A binding site that mixes nonpolar and charged side chains poses a problem of balance: covering the nonpolar ones releases water, but burying a charge without a partner is costly. The target here was an ArsR family transcriptional regulator from Thermococcus, and the binder was an 86-residue miniprotein. All structures and binding effects described here were inferred by computation, and none was observed experimentally.

Target sequence: MKLMKILEILKNEEATVEEIANRTGMNIPQVKRLLLRLLSQGKIESLERNGKLVWKAKEKDEAEEKFKYI

Starting binder: DDFRVLPFRFLVRPRNGSEPRRVIARVFEVGDRRHVLVTLSEDGRQRGTHLFDLAGAVDPDSPEYRRLARRAARRAKRRLERALSQ

Each design mutated the parent sequence, meaning the best binder up to that point. The first parent could not be placed on the target with confidence.

## Design 1

Asp2Glu, Phe28Lys and Phe52Leu together were predicted to bind worse than the parent sequence. They lengthened an acid in the N-terminal loop, put a charge in the second strand and removed a ring from the fourth. No reliable complex emerged to explain the decline.

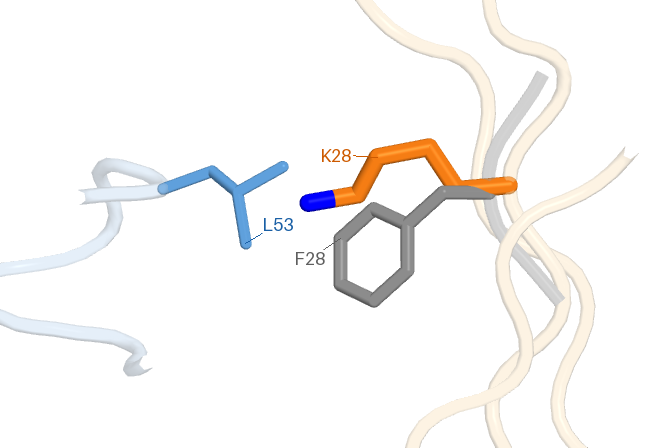
Phe28Lys near target Leu53, with the old binder overlaid on the new pose; in close-ups, old side chains are gray, new ones orange and target residues blue. In every panel, a dashed line is a polar contact in that particular model; the text follows the consensus of the predictions, so the two can differ.

## Design 2

The combination of Phe3Gly, Phe28Ser and Ala76Gly scored below the parent. It stripped away two aromatic rings and placed glycine, which tends to destabilize helices, in the binder's helix. The binding mode remained uncertain.

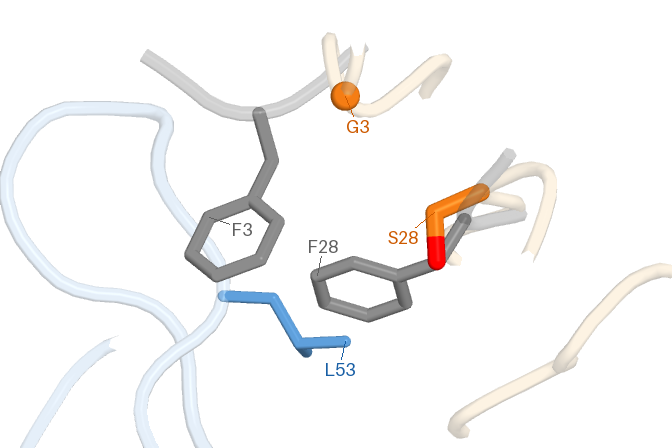
Phe3Gly and Phe28Ser with target Leu53, the old binder overlaid on the new pose.

## Design 3

With Phe52Leu and Arg75Lys, predicted binding was about unchanged, and the parent was retained. The strand position stayed nonpolar and the helix position stayed positive. This hinted that Phe52Leu had not driven the decline in design 1, although neither complex was well defined.

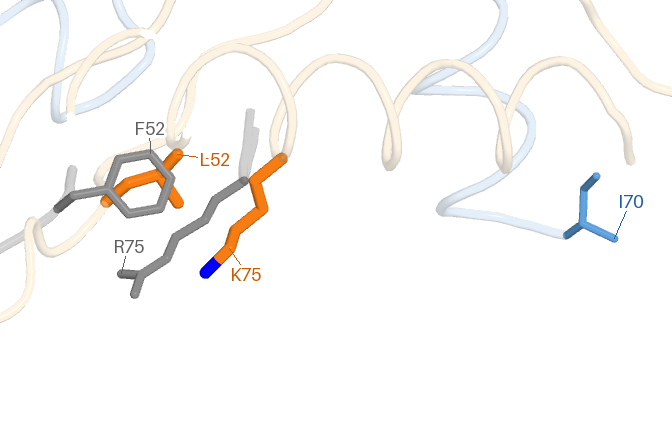
Phe52Leu and Arg75Lys, shown with target Ile70.

## Design 4

Leu37Ile, Gly44Val and Thr49Met had a negative predicted effect. They altered the third and fourth strands and the loop between them. Valine may have restricted a turn that suited glycine, but no dependable contacts were available to support this.

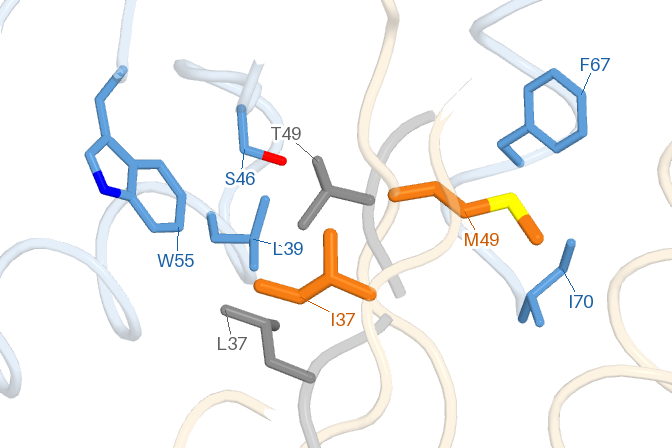
Leu37Ile and Thr49Met with target Leu39, Ser46, Trp55, Phe67 and Ile70, the old binder overlaid on the new pose.

## Design 5

A binder carrying Phe3Ala, Leu51Phe and Phe52Tyr was less likely to bind, by the model. Aromatic bulk was taken from the N-terminal loop and added to the fourth strand, and the binder's placement stayed unresolved.

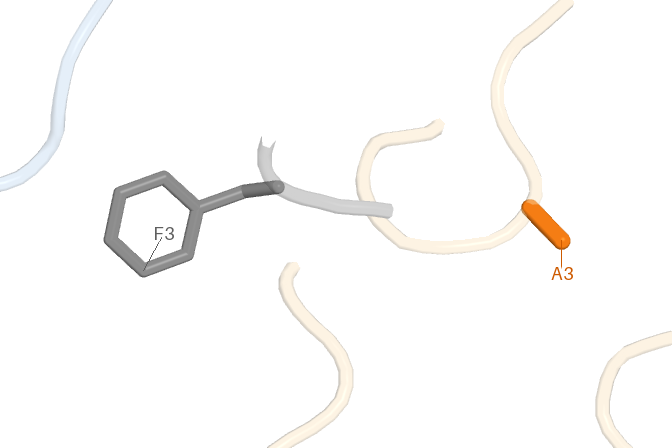
Phe3Ala, the old binder overlaid on the new pose, with no target residue close enough to draw.

## Design 6

Asp2Tyr, Arg26Glu and Phe28Ile also scored below the parent. A loop acid became aromatic, while the second strand had a charge reversed and a ring replaced by a branched chain. The model was too uncertain to distinguish their effects.

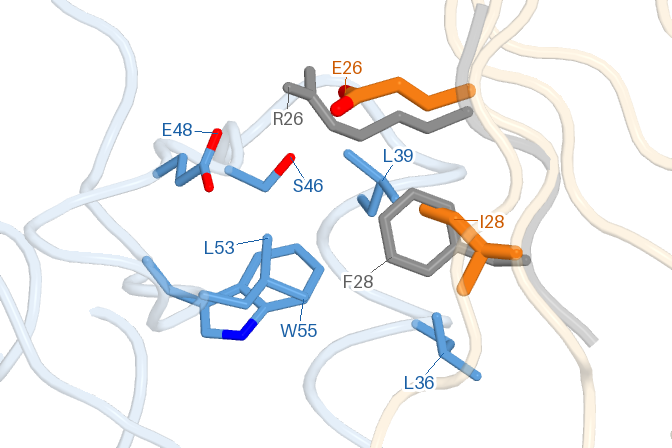
Phe28Ile and Arg26Glu with target Leu36, Leu39, Ser46, Glu48, Leu53 and Trp55.

## Design 7

For Asp1Glu, Phe52Tyr and Arg75Pro, the predicted effect was negative. The first two were conservative, whereas proline cannot donate a backbone hydrogen bond and may have disrupted the helix. No trustworthy interface was obtained.

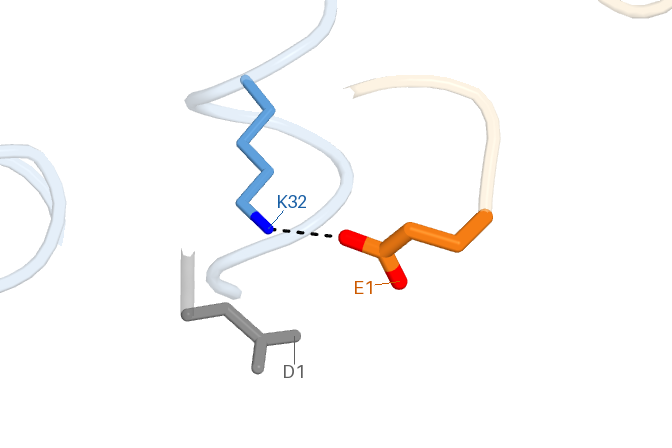
Asp1Glu near target Lys32, the old binder overlaid on the new pose.

## Design 8

Phe3Glu, Glu29Val and Leu37Gln were predicted to bind worse. Two nonpolar side chains became polar, and a loop acid became nonpolar. Lost hydrophobic surface was a possible cause, though the complex again lacked a settled geometry.

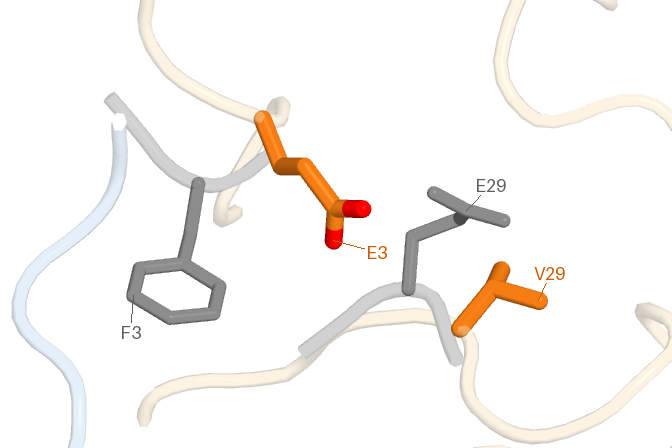
Phe3Glu and Glu29Val, the old binder overlaid on the new pose, with no target residue within drawing range.

## Design 9

Asp1Leu, Phe3Leu and Phe52Glu made binding less likely, by the model. The N-terminus became more aliphatic and the fourth strand gained an acid, but neither change could be tied to credible contacts.

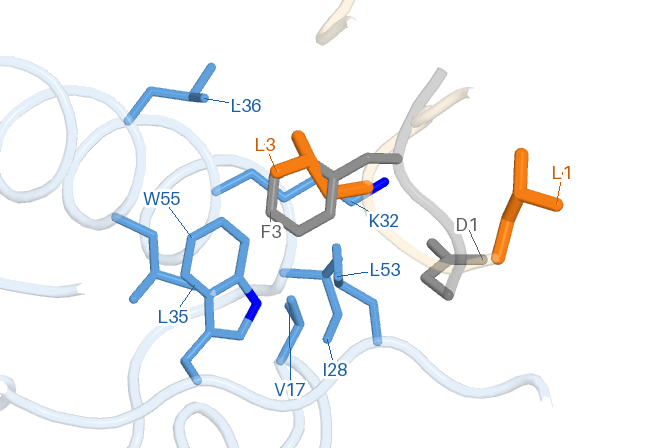
Phe3Leu and Asp1Leu with target Val17, Ile28, Lys32, Leu35, Leu36, Leu53 and Trp55.

## Design 10

Phe28Ala with Phe52Tyr scored below the parent, still without a convincing complex. Every design that had removed the ring at binder position 28 had fared worse, but so had every design containing Tyr52, leaving the cause ambiguous.

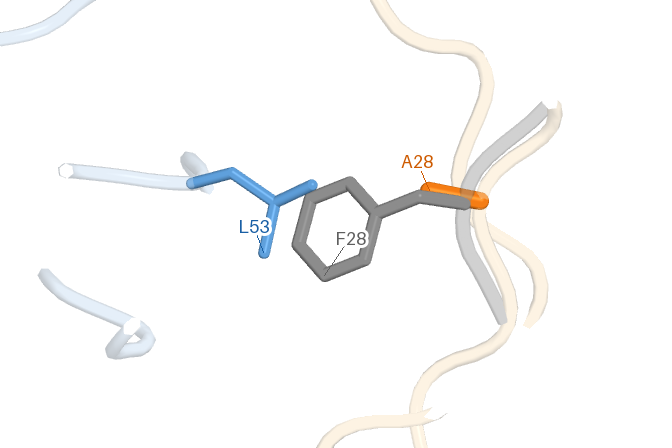
Phe28Ala near target Leu53, the old binder overlaid on the new pose.

## Design 11

Phe3Val, Gly48Met and Asp53Pro were predicted to bind better, and this design became the parent sequence. A defined complex now appeared, with binder Val3 resting against the target's Lys32 and Trp55. A compact branched side chain plausibly suited the lysine's hydrocarbon stem and the indole ring. In the fourth strand, Met48 made no persistent contact and Pro53 only grazed target Ile70. Either could have acted through the binder's conformation, so valine could not be credited alone.

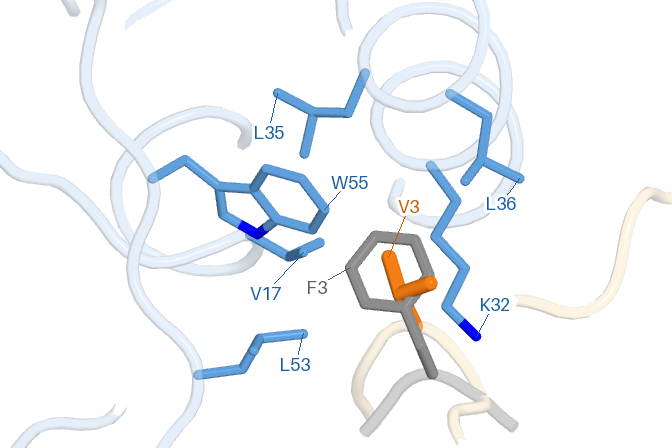
Phe3Val with target Val17, Lys32, Leu35, Leu36, Leu53 and Trp55.

## Design 12

Glu42Ile and Gln86Arg had a large positive predicted effect and were carried forward. Neither position, in the third strand or at the C-terminus, touched the target consistently before or after. Elsewhere, binder Val3 gained packing against target Leu53, while binder Gln46 lost a backbone hydrogen bond to target Glu45. These shifts did not explain so large a gain. Isoleucine's preference for strands, or the more positive net charge, may have contributed.

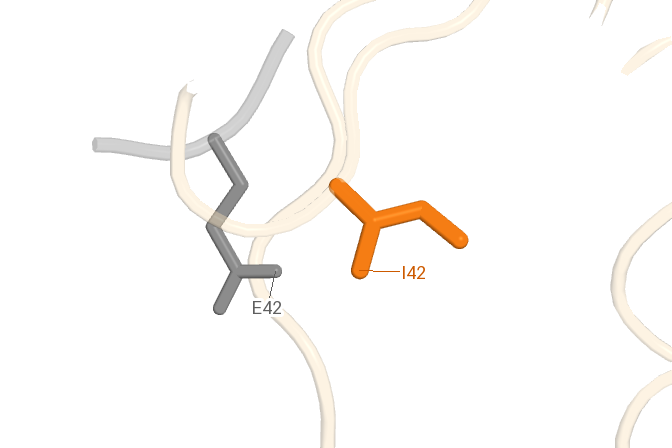
Glu42Ile, with no target residue near enough to be drawn.

## Design 13

Ile24Thr, Phe28Tyr and Ala57Asp scored above the parent and replaced it. Binder Phe28 had lain against the target's Leu36, Leu39 and Trp55. Tyrosine kept those contacts and also reached target Ser46, forming a hydrogen bond. A ring bearing a hydroxyl seemed well matched to a nonpolar patch with a polar rim.

Binder positions 24 and 57 had no lasting target contact in either form, while binder Ile42 and Leu80 gained packing on target Phe67 and Ile70, respectively. Tyrosine offered the most direct explanation, but was not tested alone.

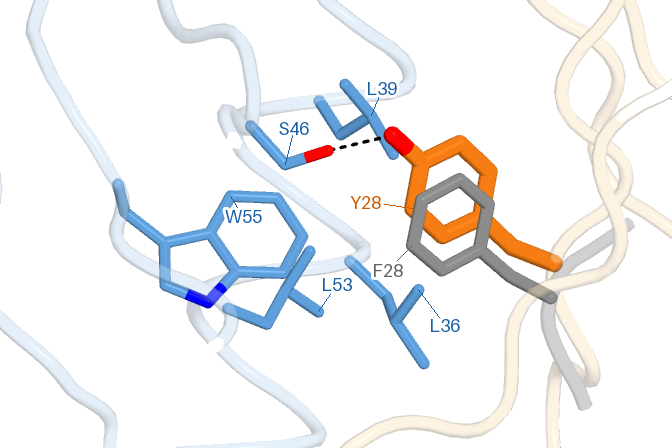
Phe28Tyr with target Leu36, Leu39, Ser46, Leu53 and Trp55.

## Design 14

Glu29Arg, Gln46Asp and Arg47Met were predicted to bind far worse, and the complex lost its definition. In the parent, binder Gln46 had hydrogen-bonded to the backbone of target Ile44, packed against target Glu45 and Lys58, and used its own backbone to bond to that lysine. Binder Arg47 had formed a salt bridge with target Asp61 and leaned on target Phe67.

Aspartate is shorter than glutamine and lacks its side-chain donor, and methionine cannot pair with an acid, so both probably disturbed this network. Binder Glu29 had only brushed target Leu36.

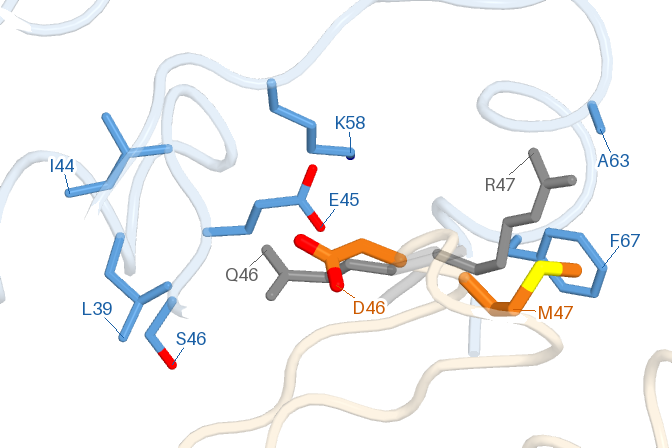
Gln46Asp and Arg47Met overlaid on the parent's pose, with target Leu39, Ile44, Glu45, Ser46, Lys58, Ala63 and Phe67.

## Design 15

With Arg47Ile and Arg79Tyr, the binder was less likely to bind, by the model. Its Ile47 packed against target Glu64 and Phe67, but the salt bridge to target Asp61 vanished, as did a second one from binder Arg45. In the helix, Tyr79 lay against target Ile70, which arginine had scarcely reached. Binder Ala83 gained contact with target Phe67, while binder Leu80 lost target Ile70. The new packing apparently did not compensate for the lost charge pairing.

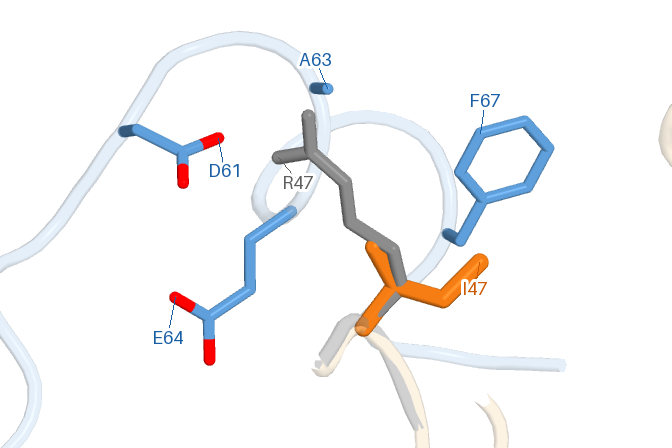
Arg47Ile with target Asp61, Ala63, Glu64 and Phe67.

## Design 16

Tyr28Phe and Val30Trp scored far below the parent and left no reliable binding mode. The reversion removed the hydroxyl that had bonded to target Ser46, yet Phe28 had been compatible with a defined complex in design 12. Suspicion therefore also fell on the bulky tryptophan, placed in a loop where valine had just touched target Leu36.

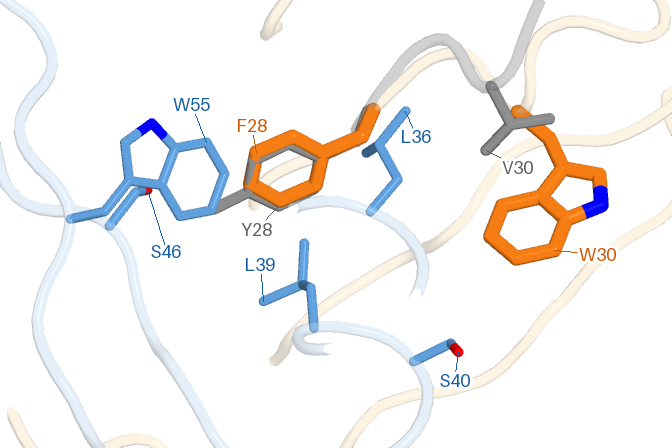
Tyr28Phe and Val30Trp overlaid on the parent's pose, with target Leu36, Leu39, Ser40, Ser46 and Trp55.

## Design 17

The predicted effect of Val3Ala, Arg47Leu and Arg79Lys was strongly negative, and the binder's placement became uncertain. Alanine offered less surface to target Lys32 and Trp55, and leucine could not reproduce the salt bridge to target Asp61. Weakening two separate anchors was a likelier cause than the conservative change at binder position 79, which had little contact with target Ile70.

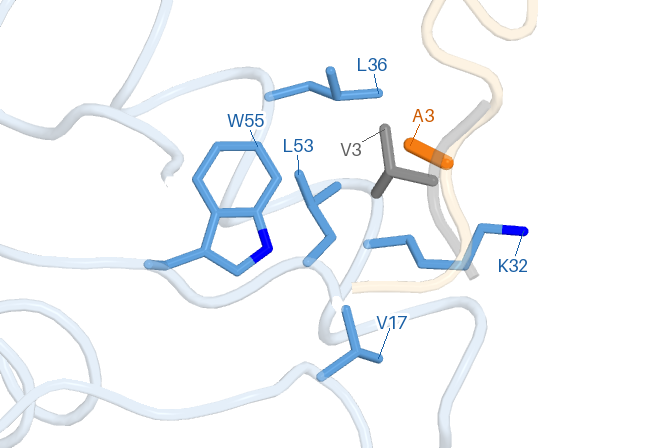
Val3Ala overlaid on the parent's pose, with target Val17, Lys32, Leu36, Leu53 and Trp55.

## Design 18

Arg79Leu and Leu80Phe were predicted to bind far worse, with no dependable complex. Binder Leu80 had fitted against target Phe67 and Ile70, and a larger, rigid ring may have crowded them. Binder Arg79 had been peripheral, but every design replacing it had declined, so its loss could also have mattered.

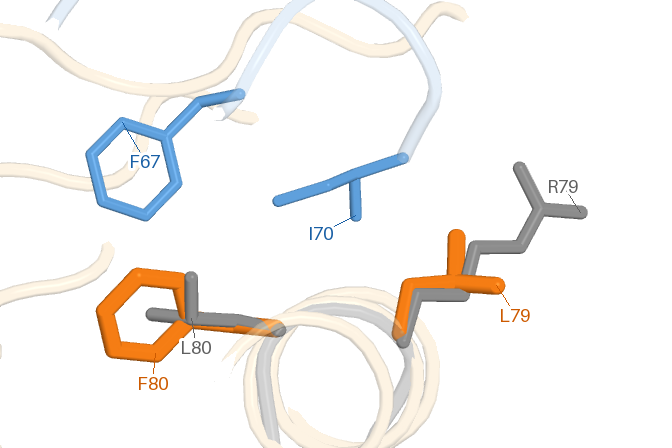
Leu80Phe and Arg79Leu overlaid on the parent's pose, with target Phe67 and Ile70.

## Requirements of the site

Design 13 was the best overall, combining the mutations of designs 11, 12 and 13. It scored far above the starting binder and had a confidently modelled interface.

Final binder: DDVRVLPFRFLVRPRNGSEPRRVTARVYEVGDRRHVLVTLSIDGRQRMTHLFPLAGDVDPDSPEYRRLARRAARRAKRRLERALSR

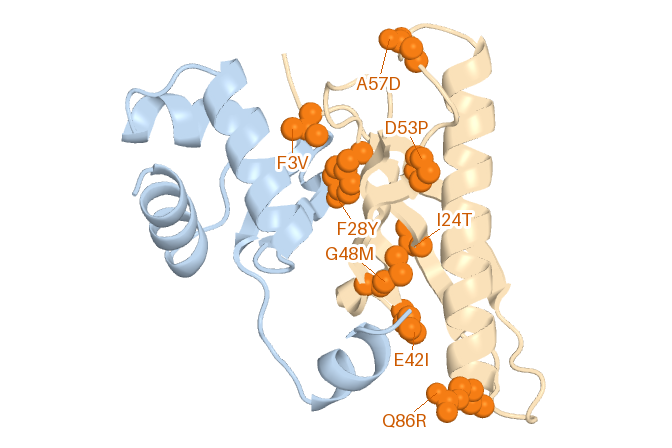
The final complex, with the target pale blue, the binder pale orange and side chains that differ from the start as orange spheres.

The predictions favored a compact nonpolar residue at binder position 3, against target Lys32 and Trp55, beside an acid at position 1 that paired with the same lysine. At position 28 they favored tyrosine, covering target Leu36, Leu39 and Trp55 and bonding to Ser46. Binder Gln46 supplied hydrogen bonds to the target's Ile44 and Lys58, flanked by arginines at 45 and 47 that engaged target Asp61. Aliphatic binder residues at 42, 48, 80, 83 and 84 covered target Phe67 and Ile70.

The predictions disfavored designs that made binder position 47 nonpolar, placed aspartate at 46, shrank Val3, or put large rings at 30 or 80. Because mutations were always made in groups, each of these preferences remained an inference.